# Fitting a 70-residue minibinder to a bacterial cytoplasmic protein

The site on this bacterial cytoplasmic protein poses a mixed chemical problem. Tryptophans, tyrosines and aliphatic side chains lie alongside lysines, arginines and a polar loop, so a binder has to cover greasy surface without stranding charges or hydrogen-bonding groups. All structures and outcomes here are computed predictions, and none has been tested by experiment.

Target sequence: MQAYHDQQALIDAIQLTLNKFIAEFSDIPENERDLRLAGVERTPGEMLAYNVGWTALLLDWERQEKAGLAVQTPAPDYKWNNLGGLYQEFYAQYANENLAALQRHLIDNVAAITKWLATLSNAEFFDPGQRQWANNTAQWPLWKWVHINTVAPFRTFRTKIRKWKRVRKETFTD

Starting binder: DDEDSDEEKMDKLFDLAMQYTDREDDDSEESKKLLKEIMSLAASLLKSANGKDFDFKGYVAFILEIVFDQ

Here is the predicted structure of the unmutated complex.
Amino acid sequence: MQAYHDQQALIDAIQLTLNKFIAEFSDIPENERDLRLAGVERTPGEMLAYNVGWTALLLDWERQEKAGLAVQTPAPDYKWNNLGGLYQEFYAQYANENLAALQRHLIDNVAAITKWLATLSNAEFFDPGQRQWANNTAQWPLWKWVHINTVAPFRTFRTKIRKWKRVRKETFTD
Amino acid sequence: DDEDSDEEKMDKLFDLAMQYTDREDDDSEESKKLLKEIMSLAASLLKSANGKDFDFKGYVAFILEIVFDQ
């Protein structure tokens, strides 16, 4: 199935979902970056770091392959059966970035991804086997790899940060 | 019984996850039905992939991470 008619359709979806996700942070104070609330798995900082981490990895897979390196996904020290460990590494790696810095970082990563998408031929975008790093037994084309690392989590994490804000309001009303 | 290959099932799981995450109404009957279908298909994939493709199980987990609000 082709969910996107062309590269621009995916670029537009990424930008729309990014903008909606980022906007949810405008009323979260910096001193609540790491506030963990009952029933909400991640803090605001962790939600942003998750997305910064995945968008950075996507860019890095492409950069390594273009440099002639063999790419190990998701990362050299993490296999696909240890995503929890990878997420803890994301949180540690970006621990010194406040909410504003994390937002700028995500915006910059997305700008690089959308610029890269605009350079892809239709074969690169739609056909499997166009990159070593994207080669999996499910034969995902690049658009699927991009979607699952951008549009999908930006939607899901918008829901998660909205839940965090609702629980926060209930927790601190009295 | 292989009406769908593992690759076809993974593609279907991806598509259902896309549909689920595009909804803004997690509590609707339609969203609950999608989630049940996603879970059933993921379970089928994990069973079929047993002992074959280590990365395949990881991709199922990756898609499910996007679906679950934990």
């Amino acid at each position: 199935m082709q969910a996107y008619h062309d590269q621009q359709a995916l670029i537009d979806a990424i930008q729309l979902t990014l903008n909606k996700f980022i906007a949810e942070f405008s009323d979260i104070p910096e001193n609540e970056r790491d506030l963990r609330l009952a029933g909400v798995e991640r803090t605001p900082g962790e939600m942003l770091a998750y997305n910064v981490g995945w968008t950075a990895l996507l860019l890095d897979w492409e950069r390594q392959e273009k440099a002639g390196l063999a790419v190990q996904t998701p990362a050299p020290d993490y296999k696909w059966n240890n995503l929890g460990g990878l997420y803890q590494e994301f949180y540690a790696q970006y621990a010194n970035e406040n909410l504003a810095a994390l937002q700028r970082h995500l915006i910059d990563n997305v700008a690089a991804i959308t610029k890269w998408l605009a350079t892809l031929s239709n074969a690169e975008f739609f056909d499997p086997g166009q990159r070593q790093w994207a080669n999996n037994t499910a034969q995902w084309p690049l658009w699927k790899w991009v979607h699952i690392n951008t549009v999908a989590p930006f939607r899901t994490f918008r829901t998660k940060i909205r839940k965090w804000k609702r629980v926060r309001k209930e927790t601190f009303t009295d | 019984d292989d009406e769908d290959s593992d690759e076809e099932k993974m593609d279907k799981l991806f598509d259902l996850a896309m549909q689920y995450t595009d909804r803004e109404d997690d509590d609707s009957e339609e969203s609950k039905k999608l989630l049940k279908e996603i879970m059933s298909l993921a379970a089928s994939l994990l069973k079929s992939a047993n002992g074959k493709d280590f990365d395949f199980k990881g991709y199922v987990a990756f898609i499910l991470e996007i679906v679950f609000d934990q």

The binder meets the site mainly through its first and third helices. Each round alters the template, meaning the best design so far, and is compared with it. Changes are always to the binder, and their contact partners belong to the target.

## Round 1: Glu7Arg

Binder Glu7, in the first helix, rests against the target loop at Thr137 and Ala138. Swapping it for arginine raises predicted affinity, and the change enters the template. Arg7 lies along Ala138 and Gln139, while binder Tyr59 picks up target Trp140. The longer side chain probably helps by reaching further along the loop.

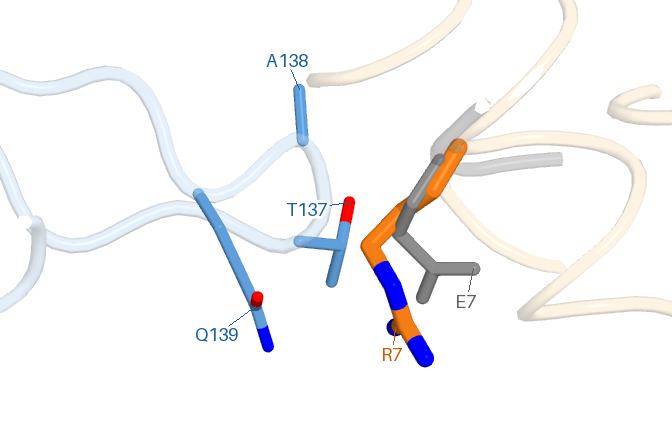
Glu7Arg beside target Thr137, Ala138 and Gln139, with the old side chain gray, the new one orange and the target's residues blue. In every panel, a dashed line is a polar contact in that particular model; some don't hold up in repeat predictions, and the text doesn't count them.

## Round 2: Met18Leu

Further along that helix, Met18 contacts target Trp143 and His147. With leucine here, predicted affinity is about level, and the template stands. Leu18 keeps both partners and adds Ala3, suggesting that either hydrophobic side chain can cover this patch.

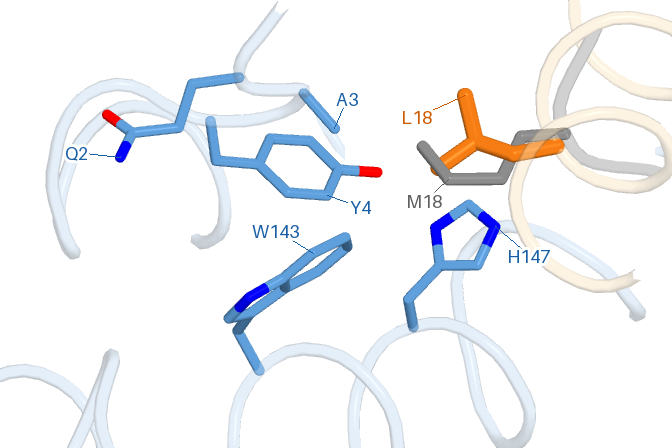
Met18Leu with target Ala3, Trp143 and His147.

## Round 3: Tyr59Arg

Tyr59, in the binder's third helix, sits among target Trp80, Asn136, Trp140 and Trp145. The arginine variant is expected to be a weaker binder and is set aside. Arg59 still meets the tryptophans but loses Asn136. A flat, neutral ring likely fits this aromatic cluster better than a flexible, charged chain.

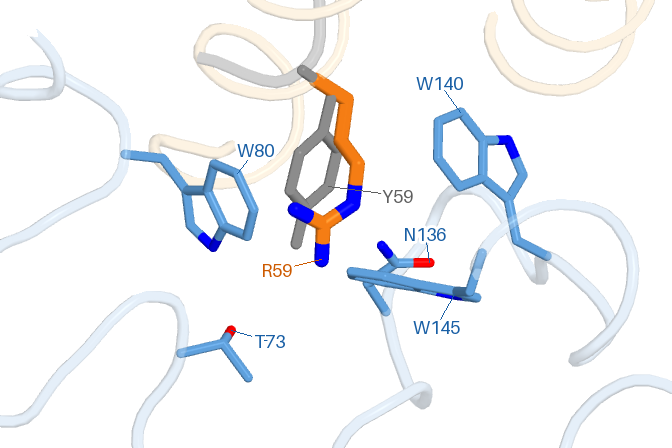
Tyr59Arg among target Trp80, Asn136, Trp140 and Trp145.

## Round 4: Val67Ala/Asp69Gly/Gln70Ile

At the binder's C-terminus, Val67 has no steady partner, Asp69 grazes target Thr159 and Lys160, and Gln70 grazes Glu41 and Lys160. The set brings a predicted gain and is carried forward.

Gly69 and Ile70 now hydrogen-bond through the backbone to target Arg42, which loses its salt bridge with binder Glu65. Ala67 brushes Thr156, and binder Glu24 pairs with target Arg158. Glycine's flexibility may help the tail settle, though no change is tested alone.

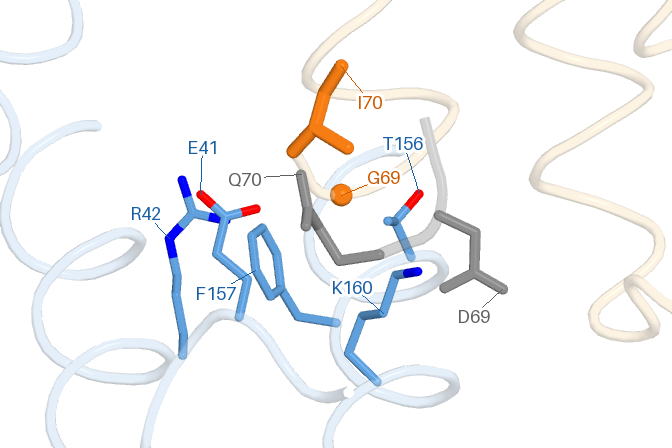
Asp69Gly/Gln70Ile near target Glu41, Arg42, Thr156 and Lys160, with the old binder laid onto the new pose.

## Round 5: Arg7His/Asp22Asn/Asp55Ser

In the template, Arg7 lies against target Ala138 and hydrogen-bonds to Gln139, Asp22 forms a salt bridge with Arg155, and loop residue Asp55 touches Trp80. Predicted affinity falls, so none of these changes is kept. His7 and Ser55 make only faint contact, and Asn22 holds Arg155 by a hydrogen bond without the charge pairing. Any of these could contribute.

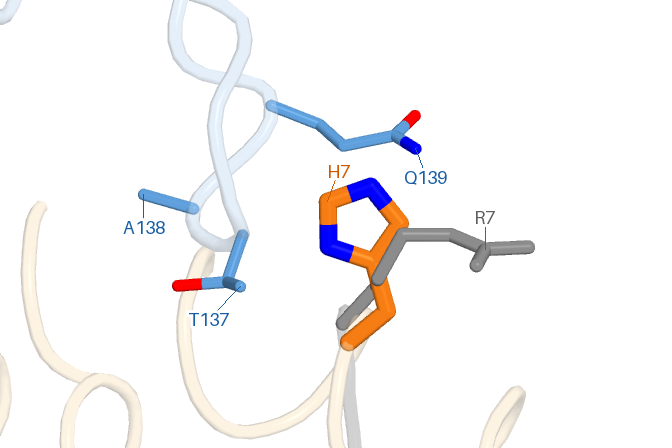
Arg7His beside target Thr137, Ala138 and Gln139.

## Round 6: Asp26Asn/Glu65Gln/Phe68Ile

Loop residue Asp26 has no regular partner. In the third helix, Glu65 leans on target Tyr87 and hydrogen-bonds to it, while Phe68 makes a backbone hydrogen bond to Lys160. The result is a predicted loss, leaving the template in place.

Both hydrogen bonds survive and Asn26 skims Thr159, but Gln65 packs less against Tyr87 and binder Asp55 leaves target Trp80. Removing negative charge near a basic surface may matter, although the contacts give no clear cause.

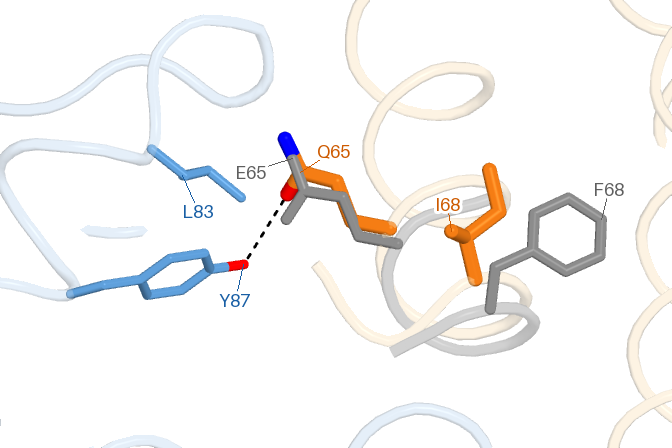
Glu65Gln/Phe68Ile, shown with target Leu83 and Tyr87.

## Round 7: Arg7His

This time histidine alone replaces Arg7, the partner of target Ala138 and Gln139. Weaker binding is predicted, and arginine stays. His7 contacts Thr137 and Ala138 and hydrogen-bonds to the Thr137 backbone, but misses Gln139. The bridge from binder Glu24 to target Arg158 also goes. Histidine seems too short to span the loop as arginine does.

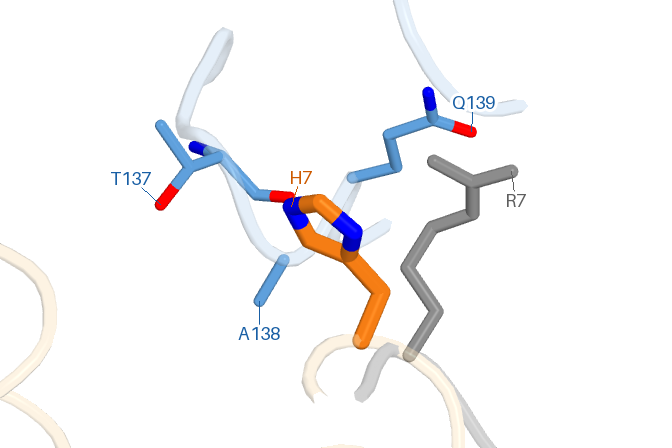
Arg7His with target loop residues Thr137, Ala138 and Gln139.

## Round 8: Gly58Asp/Glu65Ser

Both positions are in the third helix, where Gly58 hardly reaches target Trp80 and Glu65 is hydrogen-bonded to Tyr87. Predicted affinity rises, and the pair joins the template.

Asp58 supplies a side chain to set against Trp80, and Ser65 keeps the Tyr87 bond with less bulk. The first helix trades contact with target Trp143 for Ala152, and binder Arg23 gains a backbone hydrogen bond to target Thr159. Either change might allow this reseating.

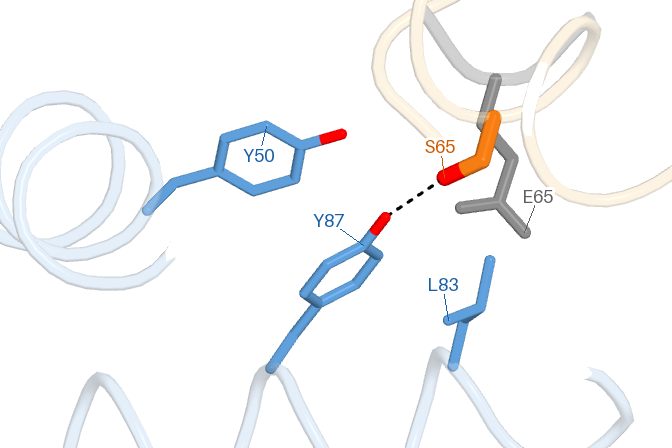
Glu65Ser near target Tyr50, Leu83 and Tyr87.

## Round 9: Asp15Tyr/Met18Pro

In the first helix, Asp15 hydrogen-bonds to the backbone of target Met1, and Met18 covers Met1, His147, Ile148 and Ala152. This variant is expected to be a far weaker binder and is dropped.

Tyr15 touches Met1 without the hydrogen bond, and Pro18 leaves the hydrophobic patch, only skimming Arg155. Proline lacks the amide hydrogen that a helix relies on, making it the likelier cause, though it is not isolated.

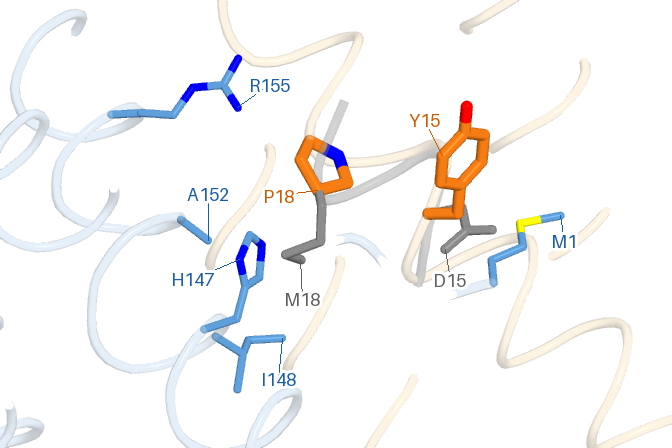
Asp15Tyr/Met18Pro with target Met1, His147, Ile148, Ala152 and Arg155.

## Round 10: Arg7Leu

Arg7 now hydrogen-bonds to both target Gln139 and the Thr137 backbone. Leucine gives a predicted loss and is not adopted. Leu7 touches only Ala138, and its side chain cannot hydrogen-bond. Taken with glutamate and histidine, this suggests the loop prefers a long hydrogen-bond donor.

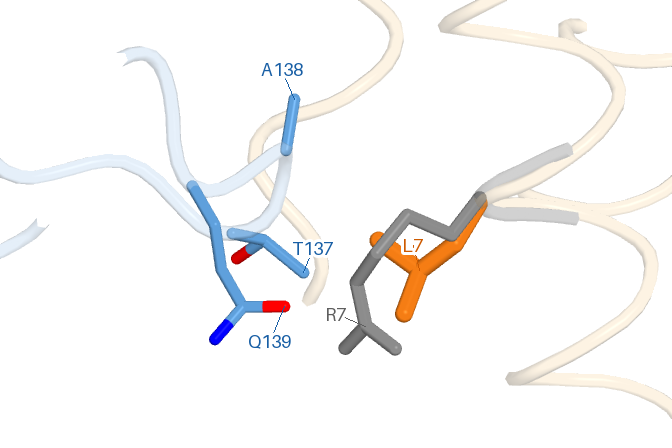
Arg7Leu against target Thr137, Ala138 and Gln139.

## Round 11: Glu24Gly/Asp27Glu/Ile63Glu

Loop residues Glu24 and Asp27 lightly touch target Thr159 and Lys163, respectively, while Ile63 in the third helix sits against Trp140. Predicted affinity falls steeply, and the template is retained. The variant has no reliable placement on the target, so new contacts cannot be read. Forcing a carboxylate into the hydrophobic contact at 63 is a plausible cause, but the loop changes may share the blame.

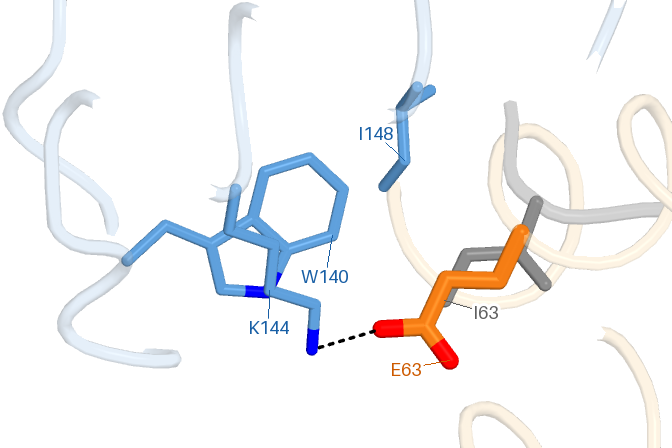
Ile63Glu near target Trp140, Lys144 and Ile148.

## Round 12: Phe62Ile

Phe62 projects from the third helix into a pocket of target Trp54, Trp80, Trp140, Trp145 and Ile148. With isoleucine the design is expected to bind more weakly, so phenylalanine remains. Ile62 loses Trp54 and Ile148, the binder shifts, and its Asp11 parts from target Lys144. The smaller, branched side chain apparently cannot fill the space that the ring occupies.

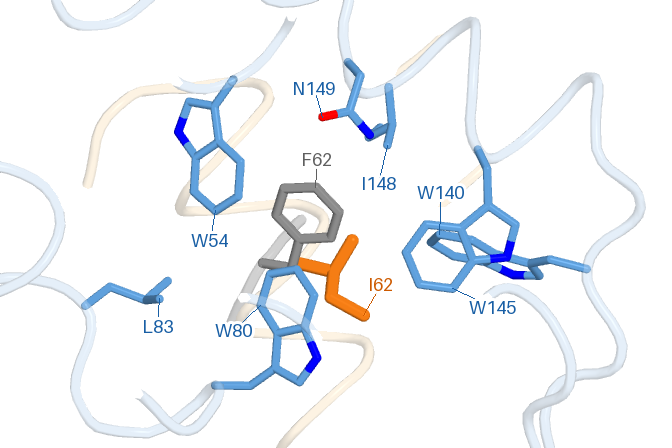
Phe62Ile among target Trp54, Trp80, Trp140, Trp145 and Ile148.

## Round 13: Asp11Glu/Thr21Val/Asp55Glu

Asp11 forms a salt bridge with target Lys144, Thr21 meets Ala152 and Arg155, and Asp55 lies on Asn136 and Thr137, hydrogen-bonding to the latter's backbone. A large predicted loss follows, and the set is discarded.

The new residues keep all these interactions. Binder Asp22 and Arg23 loosen against target Arg155 and Thr159, but the contacts do not explain a drop of this size.

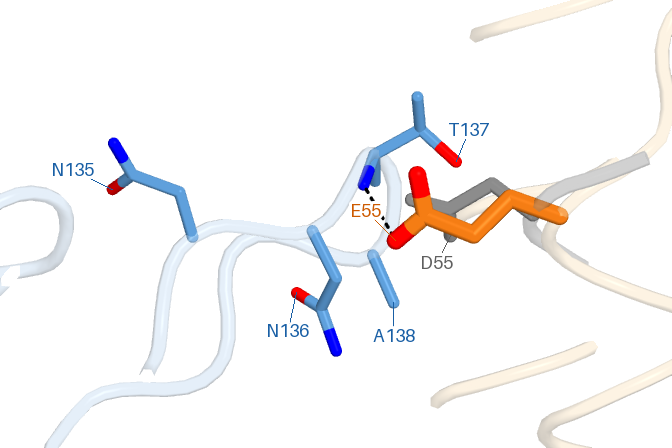
Asp55Glu beside target Asn135, Asn136, Thr137 and Ala138.

## Round 14: Phe14Gly/Asp26Ser

Phe14, in the first helix, is surrounded by target Met1, Trp140, Lys144, His147 and Ile148. Loop residue Asp26 now pairs with Lys160. Predicted affinity drops sharply, and neither change is kept. No dependable bound arrangement emerges. Glycine would leave the ring's space empty and could destabilize the helix, while serine removes a charge, and these effects cannot be separated.

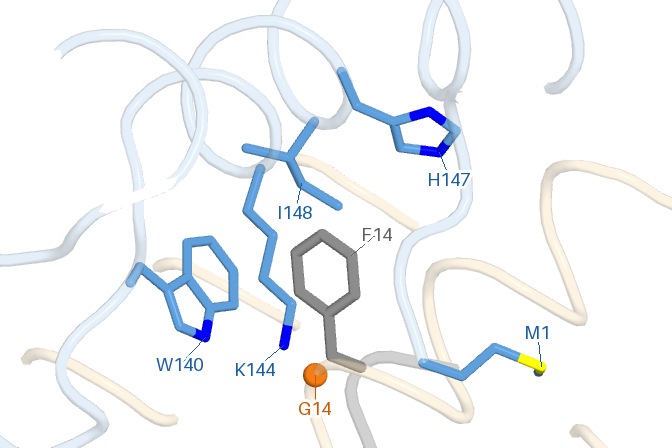
Phe14Gly with target Met1, Trp140, Lys144, His147 and Ile148.

## Round 15: Asp11Val/Phe62Leu/Ile66Met

Asp11 pairs with target Lys144, and Phe62 occupies the tryptophan pocket. A turn further on, Ile66 contacts Tyr50, Trp54, Ile148, Ala152 and Pro153, with a backbone hydrogen bond to Thr156. The combination is expected to be a much weaker binder, so the template holds.

Val11 has no steady partner, Leu62 misses Trp54, and Met66 exchanges Tyr50 and Ala152 for Asn149. Both aliphatic replacements at 62 lose Trp54, hinting that shape matters there, though the other changes may add to the cost.

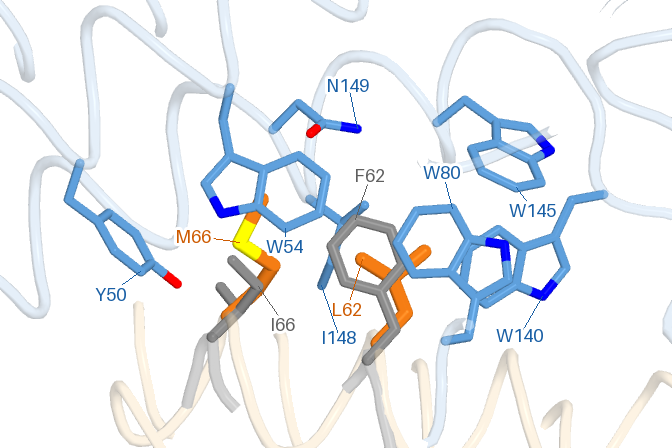
Phe62Leu/Ile66Met with target Tyr50, Trp54, Trp80, Ile148 and Asn149.

## Round 16: Phe14Tyr/Gln19Glu/Phe54Thr

Phe14 lies among target Met1, Trp140, Lys144, His147 and Ile148, whereas Gln19 in the same helix and Phe54 in a loop lack steady partners. Predicted affinity rises, and all three changes go into the template.

Tyr14 keeps those neighbours except His147 and hydrogen-bonds to the Lys144 backbone. Thr54 meets Thr137, Glu19 stays free, and binder Glu24 engages target Arg155, Arg158 and Thr159. Adding a hydroxyl while keeping the ring is an attractive explanation, but the gain belongs to the set.

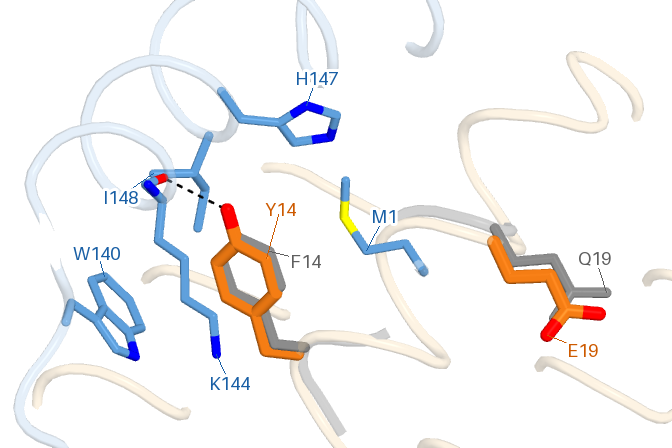
Phe14Tyr/Gln19Glu, shown with target Met1, Trp140, Lys144, His147 and Ile148.

## Round 17: Asp11Ala/Asp22Glu

These first-helix aspartates form salt bridges, Asp11 with target Lys144 and Asp22 with Arg155. Predicted affinity is essentially unchanged, as is the template.

Ala11 scarcely reaches Lys144, while Glu22 keeps its bridge and lies closer along Arg155. Binder Glu24 loses its partners, but Asp26 pairs with target Lys163. The Lys144 bridge may be dispensable, or the gains may offset its loss.

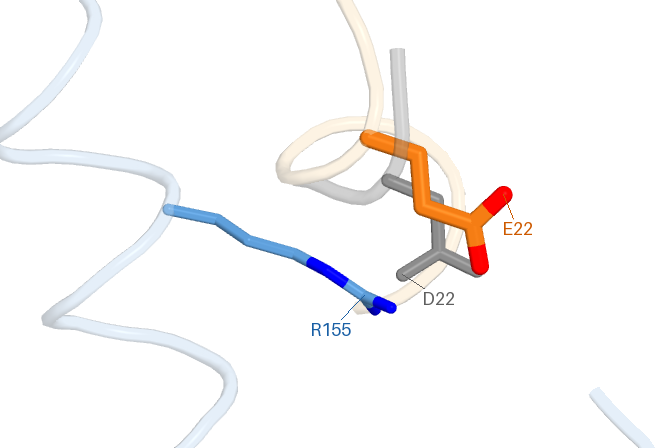
Asp22Glu beside target Arg155.

## Round 18: Met10Pro/Asp25Gly

Met10 in the first helix contacts target Ala138, and loop residue Asp25 just reaches Thr159. The pair produces a predicted loss and is left out. Pro10 and Gly25 touch those same partners only faintly, and binder Glu3 and Arg7 lose contact with target Thr137. Proline probably distorts the start of the helix, although Gly25 may contribute.

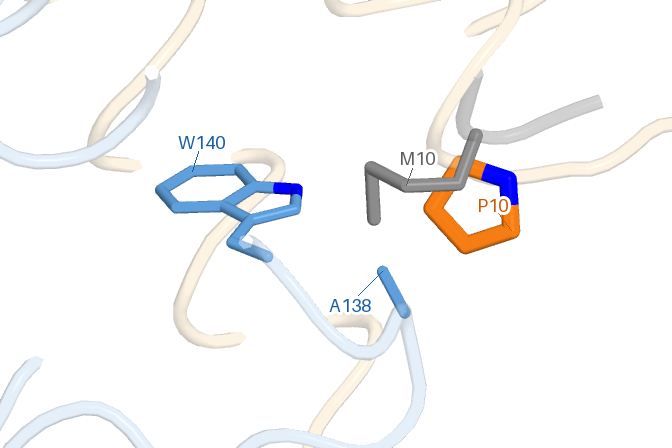
Met10Pro near target Ala138 and Trp140.

## The resulting design

The best design is the template from round 16, carrying Glu7Arg/Phe14Tyr/Gln19Glu/Phe54Thr/Gly58Asp/Glu65Ser/Val67Ala/Asp69Gly/Gln70Ile. It is expected to be a far stronger binder than the starting design, and its interface is modelled with confidence.

Final binder: DDEDSDREKMDKLYDLAMEYTDREDDDSEESKKLLKEIMSLAASLLKSANGKDTDFKDYVAFILSIAFGI

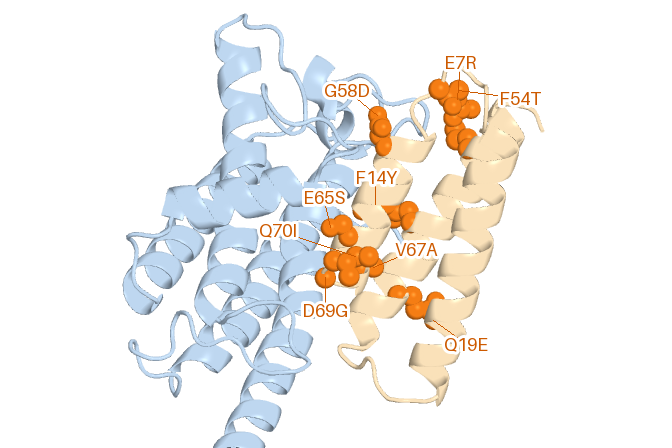
The whole final complex, with the target pale blue, the binder pale orange and side chains that differ from the start as orange spheres.

## What this target wants

The predictions favor an aromatic and hydrophobic centre. Binder Tyr59 and Phe62 fit the target's tryptophan cluster, and single changes support keeping both rings. A ring at 14, isoleucine at 63 and 66, and methionine or leucine at 18 cover the adjoining surface around target Trp140 and Ile148, though the evidence at 14, 63 and 66 comes only from combined changes.

At the rim, the predictions favor arginine at 7, reaching target Thr137 through Gln139. The best design also sets Asp58 against target Trp80, a small polar Ser65 beside Tyr50 and Tyr87, and the Gly69 backbone against Arg42. Acidic binder residues at 22, 24, 26 and 27 complement target Arg155, Arg158, Lys160 and Arg166, but individual salt bridges come and go, and their separate value is uncertain.

The designs predicted to bind more weakly suggest avoiding proline in the first helix, charge at 59 or 63, smaller side chains at 14 or 62, and shorter ones at 7. Even conservative changes need checking, since a variant can keep its local contacts and still suffer a large predicted loss.